Optimising a Nanobody Against a Carbohydrate Kinase Domain

The target is the carbohydrate kinase FGGY N-terminal domain-containing protein from Chloroflexota; the sequence shown may be only one domain of it.

Target sequence: MSEYIIAHDVGTGGNKAVLVDTEGRVHASAFMPYPIHYPRPDWAEQSPEDWWHAVATTTRQVMEKANITPAQVLAVTHTTQMLGILPMGRDGHPLRPAIIWLDGRAPHQAERIMRKFLGRRSFALVAGAEISGKDGLPKLLWLKENEAHVYQNMTCFLDVNGYLT

Starting nanobody, numbered, like the target, sequentially along the chain: QVQLQESGGGLVQAGGSLRLSCAVSGSTSGIIDMDWYRQAPGKQRELVASLNSGGNTTYADSVKGRFTITRDNAKNTVYLQMNSLKPEDTAVYYCHADQNTGGGFSGVHQYWGQGTQVTVSS

Modelled complex:
């Protein structure tokens, strides 16, 4: 009879799931932490399988805690607070672990982009700061320069939200 | 703010029993459930047992029939009774609480204890 929504927050340190009824009342919550891998100083990576596993596991856990069945779940929604770069291959599978927002591997690439931006007059300066070195662009350049096989074989890249949708 | 303090961990031989305690203090209004998690070396932290405010319990398949979660409201303490212990039960055990402070999704908070080591020798 009662119907529910499961909402997820896929964060840097783990996933929070909350089971809510159609009147907005919270019936259950679950959390599953997942690690950040630090292969080198200043690098930070996560496995997309850990994100998926945490979402699936916490979904099951909130249903068990509230003693409800999947048929009672109207929707499963999610948000992410942090973005990463997850290169995707032609087969729709990740080519490598995600480079997450904490990752500081590409300072030289960011400086090079900034020098090119400052040394060229462009519509981007007039239109505001929509193109910056803050998000994925320095990291994509790093992939081009340091993992050419990934860069050459990728058909797209996703953030956490894109991968889980 | 909810504060959780675990105790009762230790070394026990396989087949033995151990009871973990989690003392609960602070602002406890709105607690949805109390949980026990565990984390073995090199593994992800997993939910072991949960007890909600209505008395409903859930258990991981690996511990069903061997572990029992209970609550003593007079002592503000949650227990995990662990019987028929196996070496694969060796882990740090964490007490955990979910608290609804209002405000929907963003008002649900998690709290963790410091953890207590359980070691089961063969």
């Amino acid at each position: 009879m009662s119907e529910y929504i499961i909402a997820h927050d896929v964060g840097t340190g783990g996933n929070k799931a909350v089971l809510v009824d159609t009147e907005g009342r919270v019936h259950a919550s679950a959390f599953m932490p997942y690690p950040i891998h630090y292969p080198r100083p200043d690098w930070a990576e996560q496995s997309p399988e850990d994100w998926w596993h945490a979402v699936a596991t916490t979904t099951r856990q909130v249903m068990e805690k509230a003693n409800i069945t999947p048929a009672q779940v109207l929707a499963v929604t999610h948000t992410t607070q942090m973005l990463g770069i997850l290169p995707m291959g032609r087969d729709g599978h990740p080519l490598r672990p995600a480079i997450i927002w904490l990752d500081g591997r590409a300072p030289h690439q960011a400086e090079r982009i900034m020098r090119k931006f400052l040394g060229r007059r462009s519509f981007a300066l007039v239109a505001g700061a929509e193109i910056s070195g803050k998000d994925g662009l320095p990291k994509l350049l790093w992939l081009k320069e340091n993992e050419a096989h990934v860069y050459q074989n990728m058909t797209c890249f996703l953030d956490v939200n894109g991968y889980l949708t | 703010q909810v504060q959780l303090q675990e105790s009762g961990g230790g070394l026990v031989q396989a087949g033995g029993s151990l009871r973990l305690s989690c003392a609960v203090s602070g602002s406890t209004s709105g607690i949805i459930d109390m949980d026990w998690y565990r984390q073995a070396p090199g593994k992800q932290r997993e939910l072991v047992a949960s007890l909600n405010s209505g008395g409903n319990t859930t258990y991981a398949d690996s511990v069903k029939g061997r572990f029992t979660i209970t609550r003593d409201n007079a002592k503000n303490t949650v227990y995990l009774q662990m019987n028929s212990l196996k070496p694969e039960d060796t882990a740090v055990y964490y007490c955990h609480a979910d608290q609804n402070t209002g405000g929907g999704f963003s008002g649900v908070h998690q709290y963790w204890g410091q953890g207590t080591q359980v070691t089961v020798s063969s």

Everything reported here about structure and binding was computed; none of it was measured in an assay.

The first step was Thr58Ser, in the second binding loop, CDR2. In the starting design, Thr58 packed against Glu64 of the target. According to the structural model, Thr58Ser decreased binding to the target, and the starting design remained the running best. Ser58 made only slight contact with Glu64 and Lys65 of the target, and the binder's Asn56 lost its hydrogen bond to the backbone of Lys65. Serine is smaller than threonine by one methyl group, which probably explains the thinner contact.

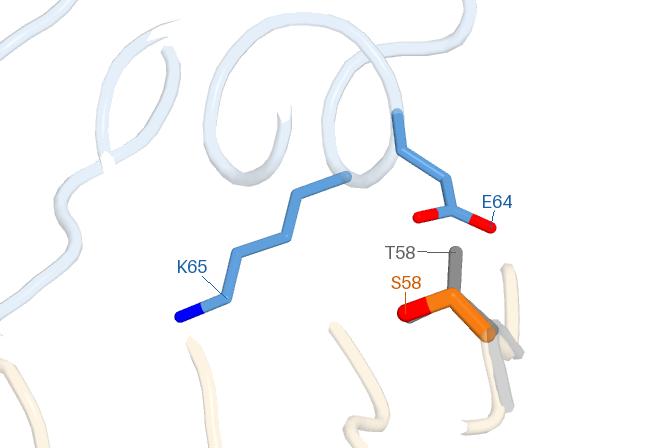
Close-up of Thr58Ser with target residues Glu64 and Lys65; the old side chain is gray, the new one orange and the target's residues blue. In every panel, a dashed line is a polar contact in that particular model; the text counts only contacts that most of the models share.

The second step was Asn100Asp, in the third binding loop, CDR3, where Asn100 rested against Val26 of the target. The Asn100Asp variant was set against the running best, and its predicted binding was found to be indistinguishable, so the replacement was not carried forward. Asp100 kept the contact with Val26, and the binder's Ile32 now touched that residue too. The two side chains are close in size, which may be why the exchange mattered so little.

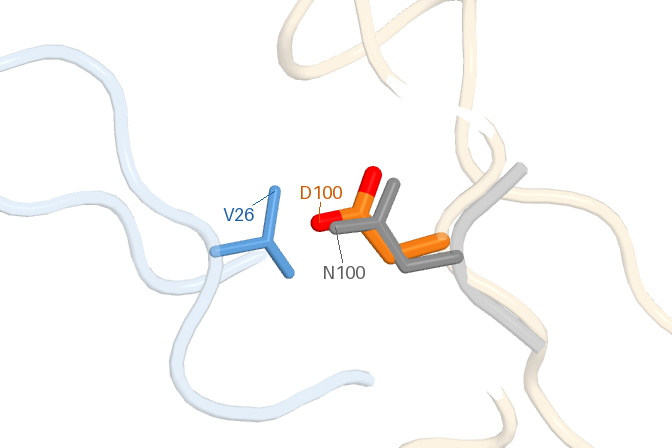
Close-up of Asn100Asp with target residue Val26.

Next came Phe105Tyr, also in CDR3. Phe105 was in broad contact with the target, packing on Ala7, His8, Asp9, Lys16 and Val18, while its own backbone formed a hydrogen bond with the backbone of Lys16. The binder was changed by Phe105Tyr, and what followed for predicted binding was severe impairment. The running best stood. The model could not place Tyr105 reliably, so there were no new contacts to read. Tyrosine differs from phenylalanine only by a polar hydroxyl group, and the contacts do not show why that should have cost so much.

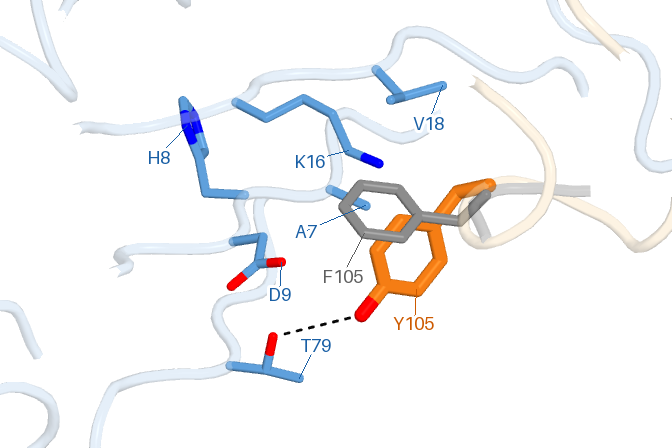
Close-up of Phe105Tyr with target residues including Ala7, His8, Asp9, Lys16 and Val18.

The fourth step joined four replacements, Ser53Ile + Asn56Gly + Val108Ala + Gln110Glu, the first two in CDR2 and the others in CDR3. Ser53 had no steady contact with the target. Asn56 formed a hydrogen bond to the backbone of Lys65; Val108 packed on Val18 and Val26 and formed a backbone hydrogen bond to Lys16; Gln110 packed on Lys16 and Phe31 and formed a hydrogen bond to Ser29. According to the structural model, the four together greatly decreased binding to the target, and the running best was kept. None of the new side chains could be positioned with confidence. Because the replacements were made together, the loss cannot be assigned to any one of them.

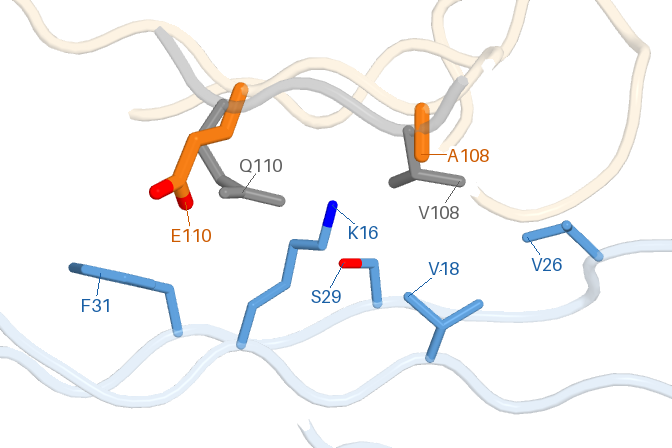
Close-up of Val108Ala and Gln110Glu, laid onto the earlier design's pose, with target residues Lys16, Val18, Val26, Ser29 and Phe31.

The fifth step was Asn52Asp + Thr58Lys + Asn100Glu + Phe105Tyr. In the running best, Asn52 of CDR2 made only a light contact with Lys65, Thr58 packed on Glu64, Asn100 on Val26, and Phe105 on the surface from Ala7 to Val18 described above. The combined variant was set against the running best, and its predicted binding was found to be far inferior. It was dropped, and again the model offered no dependable placement for the changed residues. Phe105Tyr alone had already been heavily penalised in this same background, so it may have contributed, but the share of the other three is unknown.

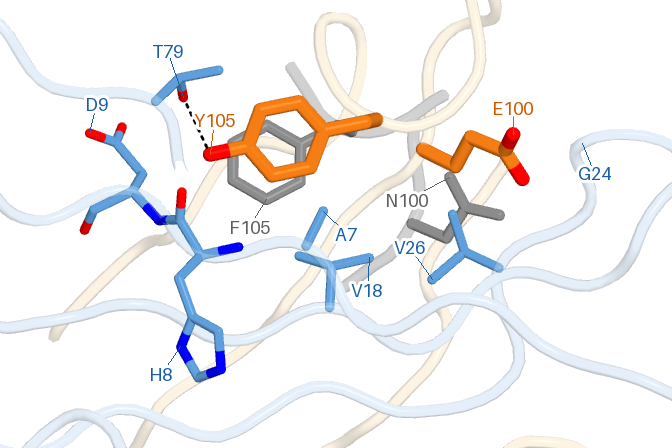
Close-up of Phe105Tyr and Asn100Glu with target residues including Ala7, Val18 and Val26.

Asn56His followed, in CDR2. Asn56 used its side chain to form a hydrogen bond with the backbone of the target's Lys65. The binder was changed by Asn56His, and what followed for predicted binding was enhancement. The variant became the running best. His56 formed a hydrogen bond to the backbone of Glu64 instead, and packed on Lys65 and Asn67. Histidine can still form hydrogen bonds and has a larger, aromatic ring, which likely accounts for the wider contact.

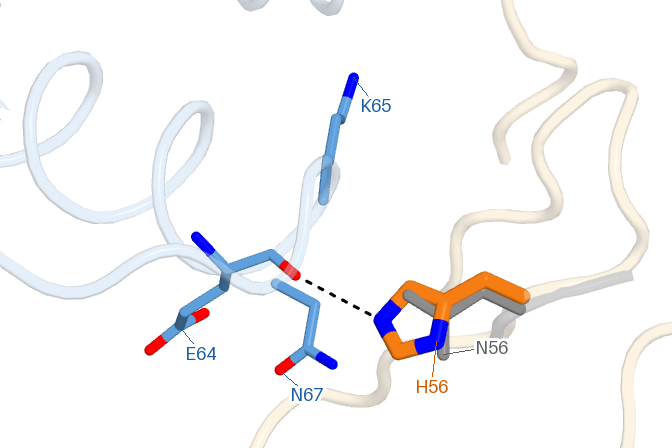
Close-up of Asn56His with target residues Glu64, Lys65 and Asn67.

With His56 in place, the next step was Thr58Lys, now on its own. Thr58 still packed on Glu64 of the target. According to the structural model, Thr58Lys greatly decreased binding to the target, and the running best was unchanged. No trustworthy position was found for Lys58. A positive charge might have been expected to suit Glu64, but Lys65 lies close by, and repulsion from it is one possible reason for the loss.

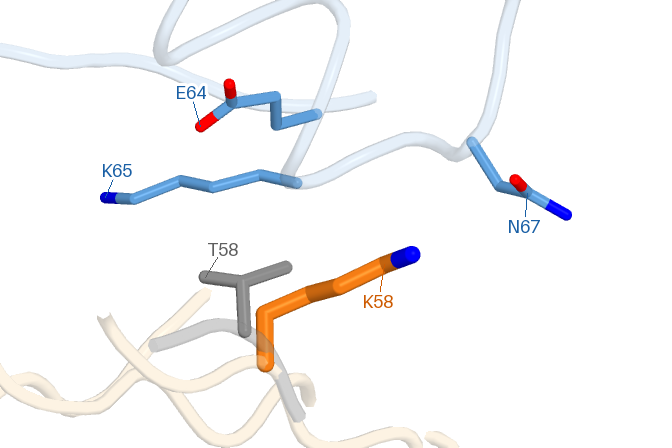
Close-up of Thr58Lys with target residues Glu64, Lys65 and Asn67.

Val108Ala was then made alone. Val108 packed on the target's Val18 and Val26, and its backbone formed a hydrogen bond with Lys16. The Val108Ala variant was set against the running best, and its predicted binding was found to be far inferior. It was discarded, with Ala108 left unplaced by the model. Alanine is smaller and offers less nonpolar surface to the two target valines, which is a likely reason. In this background, the single replacement was enough to do the damage.

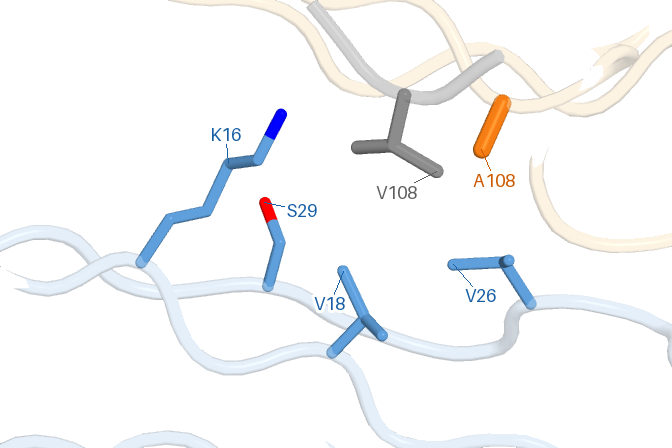
Close-up of Val108Ala with target residues Lys16, Val18, Val26 and Ser29.

The ninth step was Asn52Phe, in CDR2. In the running best, the side chain of Asn52 formed a hydrogen bond with the backbone of Lys65. The binder was changed by Asn52Phe, and what followed for predicted binding was severe impairment, so Asn52 was retained. Phe52 had no reliable pose. Phenylalanine's side chain cannot form the hydrogen bond that asparagine made, and that probably counted against it.

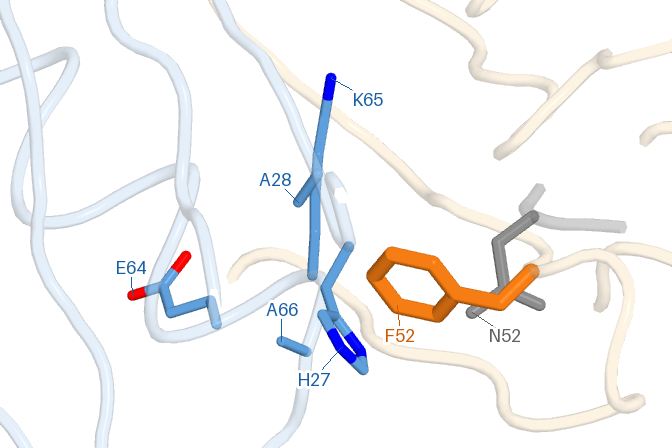
Close-up of Asn52Phe with target residues including His27, Glu64 and Lys65.

Ser50Glu came next, also in CDR2, where Ser50 packed on Lys65 of the target. According to the structural model, Ser50Glu greatly decreased binding to the target, and the replacement was not kept. The new side chain could not be located with confidence. Glutamate's charge is opposite to that of Lys65, so attraction alone was evidently not enough; its greater size in place of a small serine may have been the difficulty.

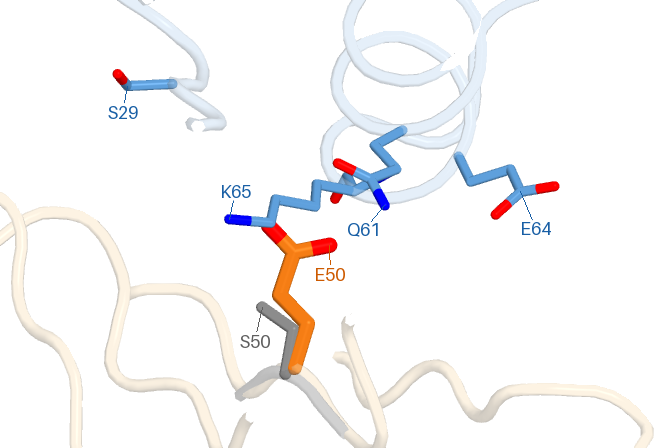
Close-up of Ser50Glu, laid onto the earlier design's pose, with target residues Ser29, Gln61, Glu64 and Lys65.

Val108Gly returned to position 108, where valine still packed on Val18 and Val26 and held its backbone hydrogen bond to Lys16. The Val108Gly variant was set against the running best, and its predicted binding was found to be far inferior. The running best stayed in place, and Gly108 could not be modelled dependably. Glycine has no side chain to pack on the target's valines, so the result agrees with that of Val108Ala.

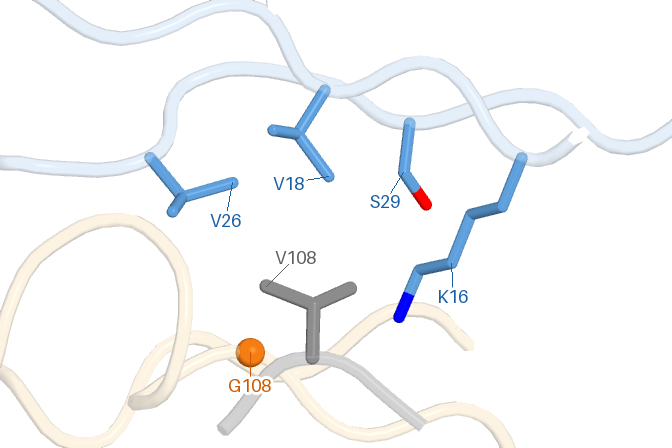
Close-up of Val108Gly with target residues Lys16, Val18, Val26 and Ser29.

The twelfth step was Asp98Asn, in CDR3. Asp98 packed on the target's Ser29, formed a hydrogen bond with it, and made a salt bridge with Lys65. The binder was changed by Asp98Asn, and what followed for predicted binding was enhancement, which made this variant the running best. Asn98 still packed on Ser29 and formed a hydrogen bond to its backbone, but the salt bridge was gone, as was the hydrogen bond between the binder's Gln110 and Ser29. The contacts alone do not explain the gain. Asp33 and Asp35 of the binder still paired with Lys65, which may be why the lost charge was tolerated.

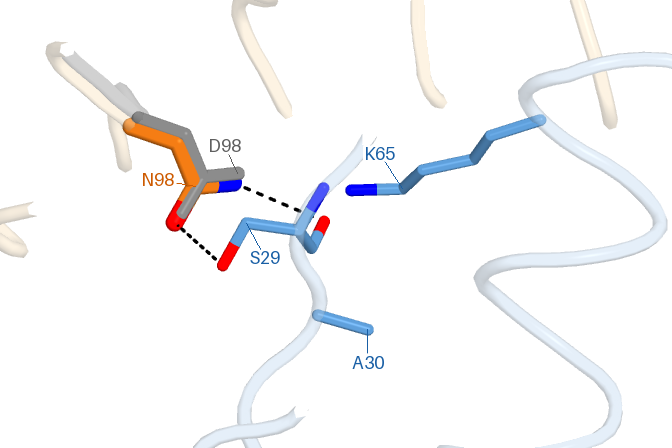
Close-up of Asp98Asn with target residues Ser29, Ala30 and Lys65.

Phe105Ile was tried in this new background, where Phe105 packed on Ala7 and Val18 and kept its backbone hydrogen bond to Lys16. According to the structural model, Phe105Ile left binding to the target essentially unaffected, and Phe105 was retained. Ile105 packed on Ala7, His8, Asp9, Lys16 and Val18 with the backbone hydrogen bond intact, and the binder's Val108 now also touched Lys16. Both side chains are nonpolar, which probably made them interchangeable here.

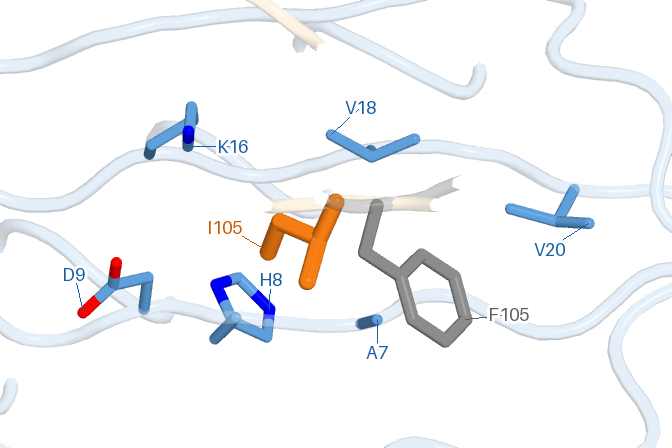
Close-up of Phe105Ile with target residues including Ala7, Lys16 and Val18.

Phe105Tyr was then repeated against the same running best, with the same Phe105 contacts at stake. The Phe105Tyr variant was set against the running best, and its predicted binding was found to be indistinguishable. It was not carried forward. Tyr105 packed on Ala7 and Val18, though the backbone hydrogen bond to Lys16 was no longer seen. The same replacement had been heavily penalised in the starting design, so its effect seems to depend on the rest of the binder.

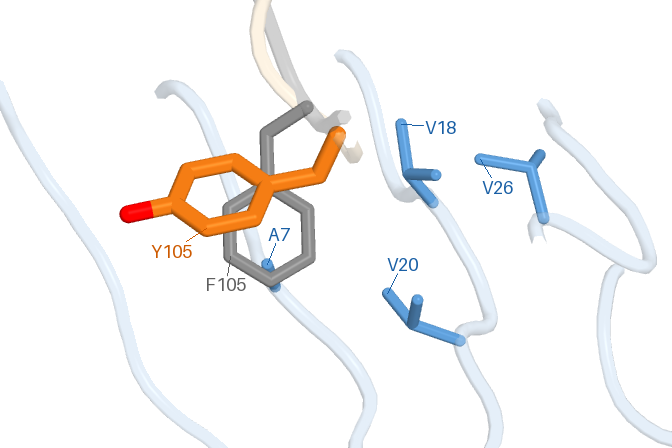
Close-up of Phe105Tyr with target residues Ala7, Val18, Val20 and Val26.

The fifteenth step was Met34Ile + Asn100Asp + Phe105Ile + His109Lys. Met34, in CDR1, and His109, in CDR3, had no steady contact with the target; Asn100 packed on Val26, and Phe105 on Ala7 and Val18. The binder was changed by all four, and what followed for predicted binding was enhancement. The variant became the running best. Asp100 and Ile105 kept their predecessors' packing, without the backbone hydrogen bond from position 105, while Ile34 and Lys109 still touched nothing steadily. The binder's Gln44 now packed on Pro35, and Gln110 no longer packed on Lys16. Asn100Asp and Phe105Ile had each been neutral alone, in different backgrounds, so the gain may lie in the other two or in the combination; the contacts do not settle it.

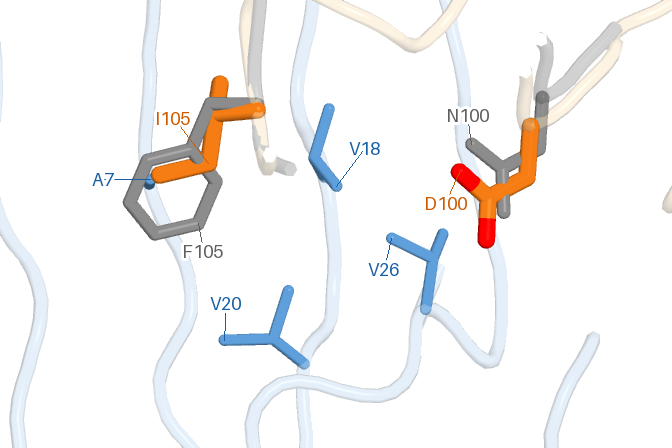
Close-up of Phe105Ile and Asn100Asp with target residues Ala7, Val18, Val20 and Val26.

That variant was the best design overall, predicted to bind far better than the starting one, through an interface modelled with moderate confidence. It carries Met34Ile + Asn56His + Asp98Asn + Asn100Asp + Phe105Ile + His109Lys.

Final nanobody: QVQLQESGGGLVQAGGSLRLSCAVSGSTSGIIDIDWYRQAPGKQRELVASLNSGGHTTYADSVKGRFTITRDNAKNTVYLQMNSLKPEDTAVYYCHANQDTGGGISGVKQYWGQGTQVTVSS

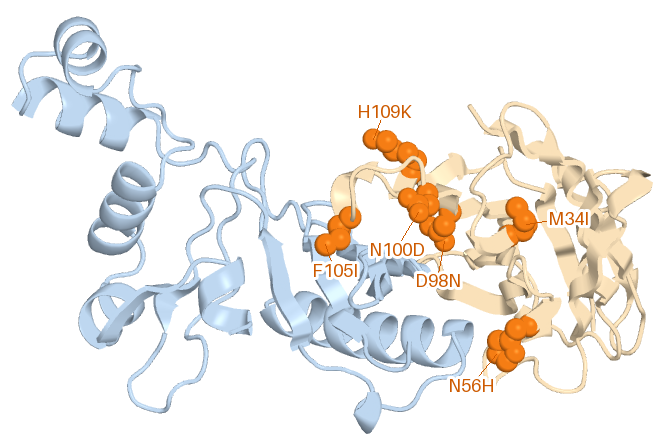
The whole final complex, with the target pale blue, the binder pale orange and the side chains that differ from the start shown as orange spheres.

For this target, the predictions favor a binder that meets two kinds of surface. Around Glu64 and Lys65, they favor fitted, mostly polar side chains: histidine at 56, threonine at 58, a small serine at 50 and asparagine at 52. Lysine at 58, glutamate at 50 and phenylalanine at 52 are best avoided. Asp33 and Asp35 pair with Lys65 in the final model and look worth keeping, though neither was varied. At 98, asparagine was preferred to aspartate, so more negative charge near Lys65 is not automatically better.

Around Ala7, Val18 and Val26, the predictions favor nonpolar packing. Valine at 108 is the clearest requirement, since both alanine and glycine were heavily penalised. Position 105 accepts phenylalanine or isoleucine, while tyrosine is a risk that depends on the background. Position 100 tolerates asparagine or aspartate; glutamate there was tried only in a failed combination and remains unresolved. So do the separate effects of isoleucine at 34 and lysine at 109, which appeared only together.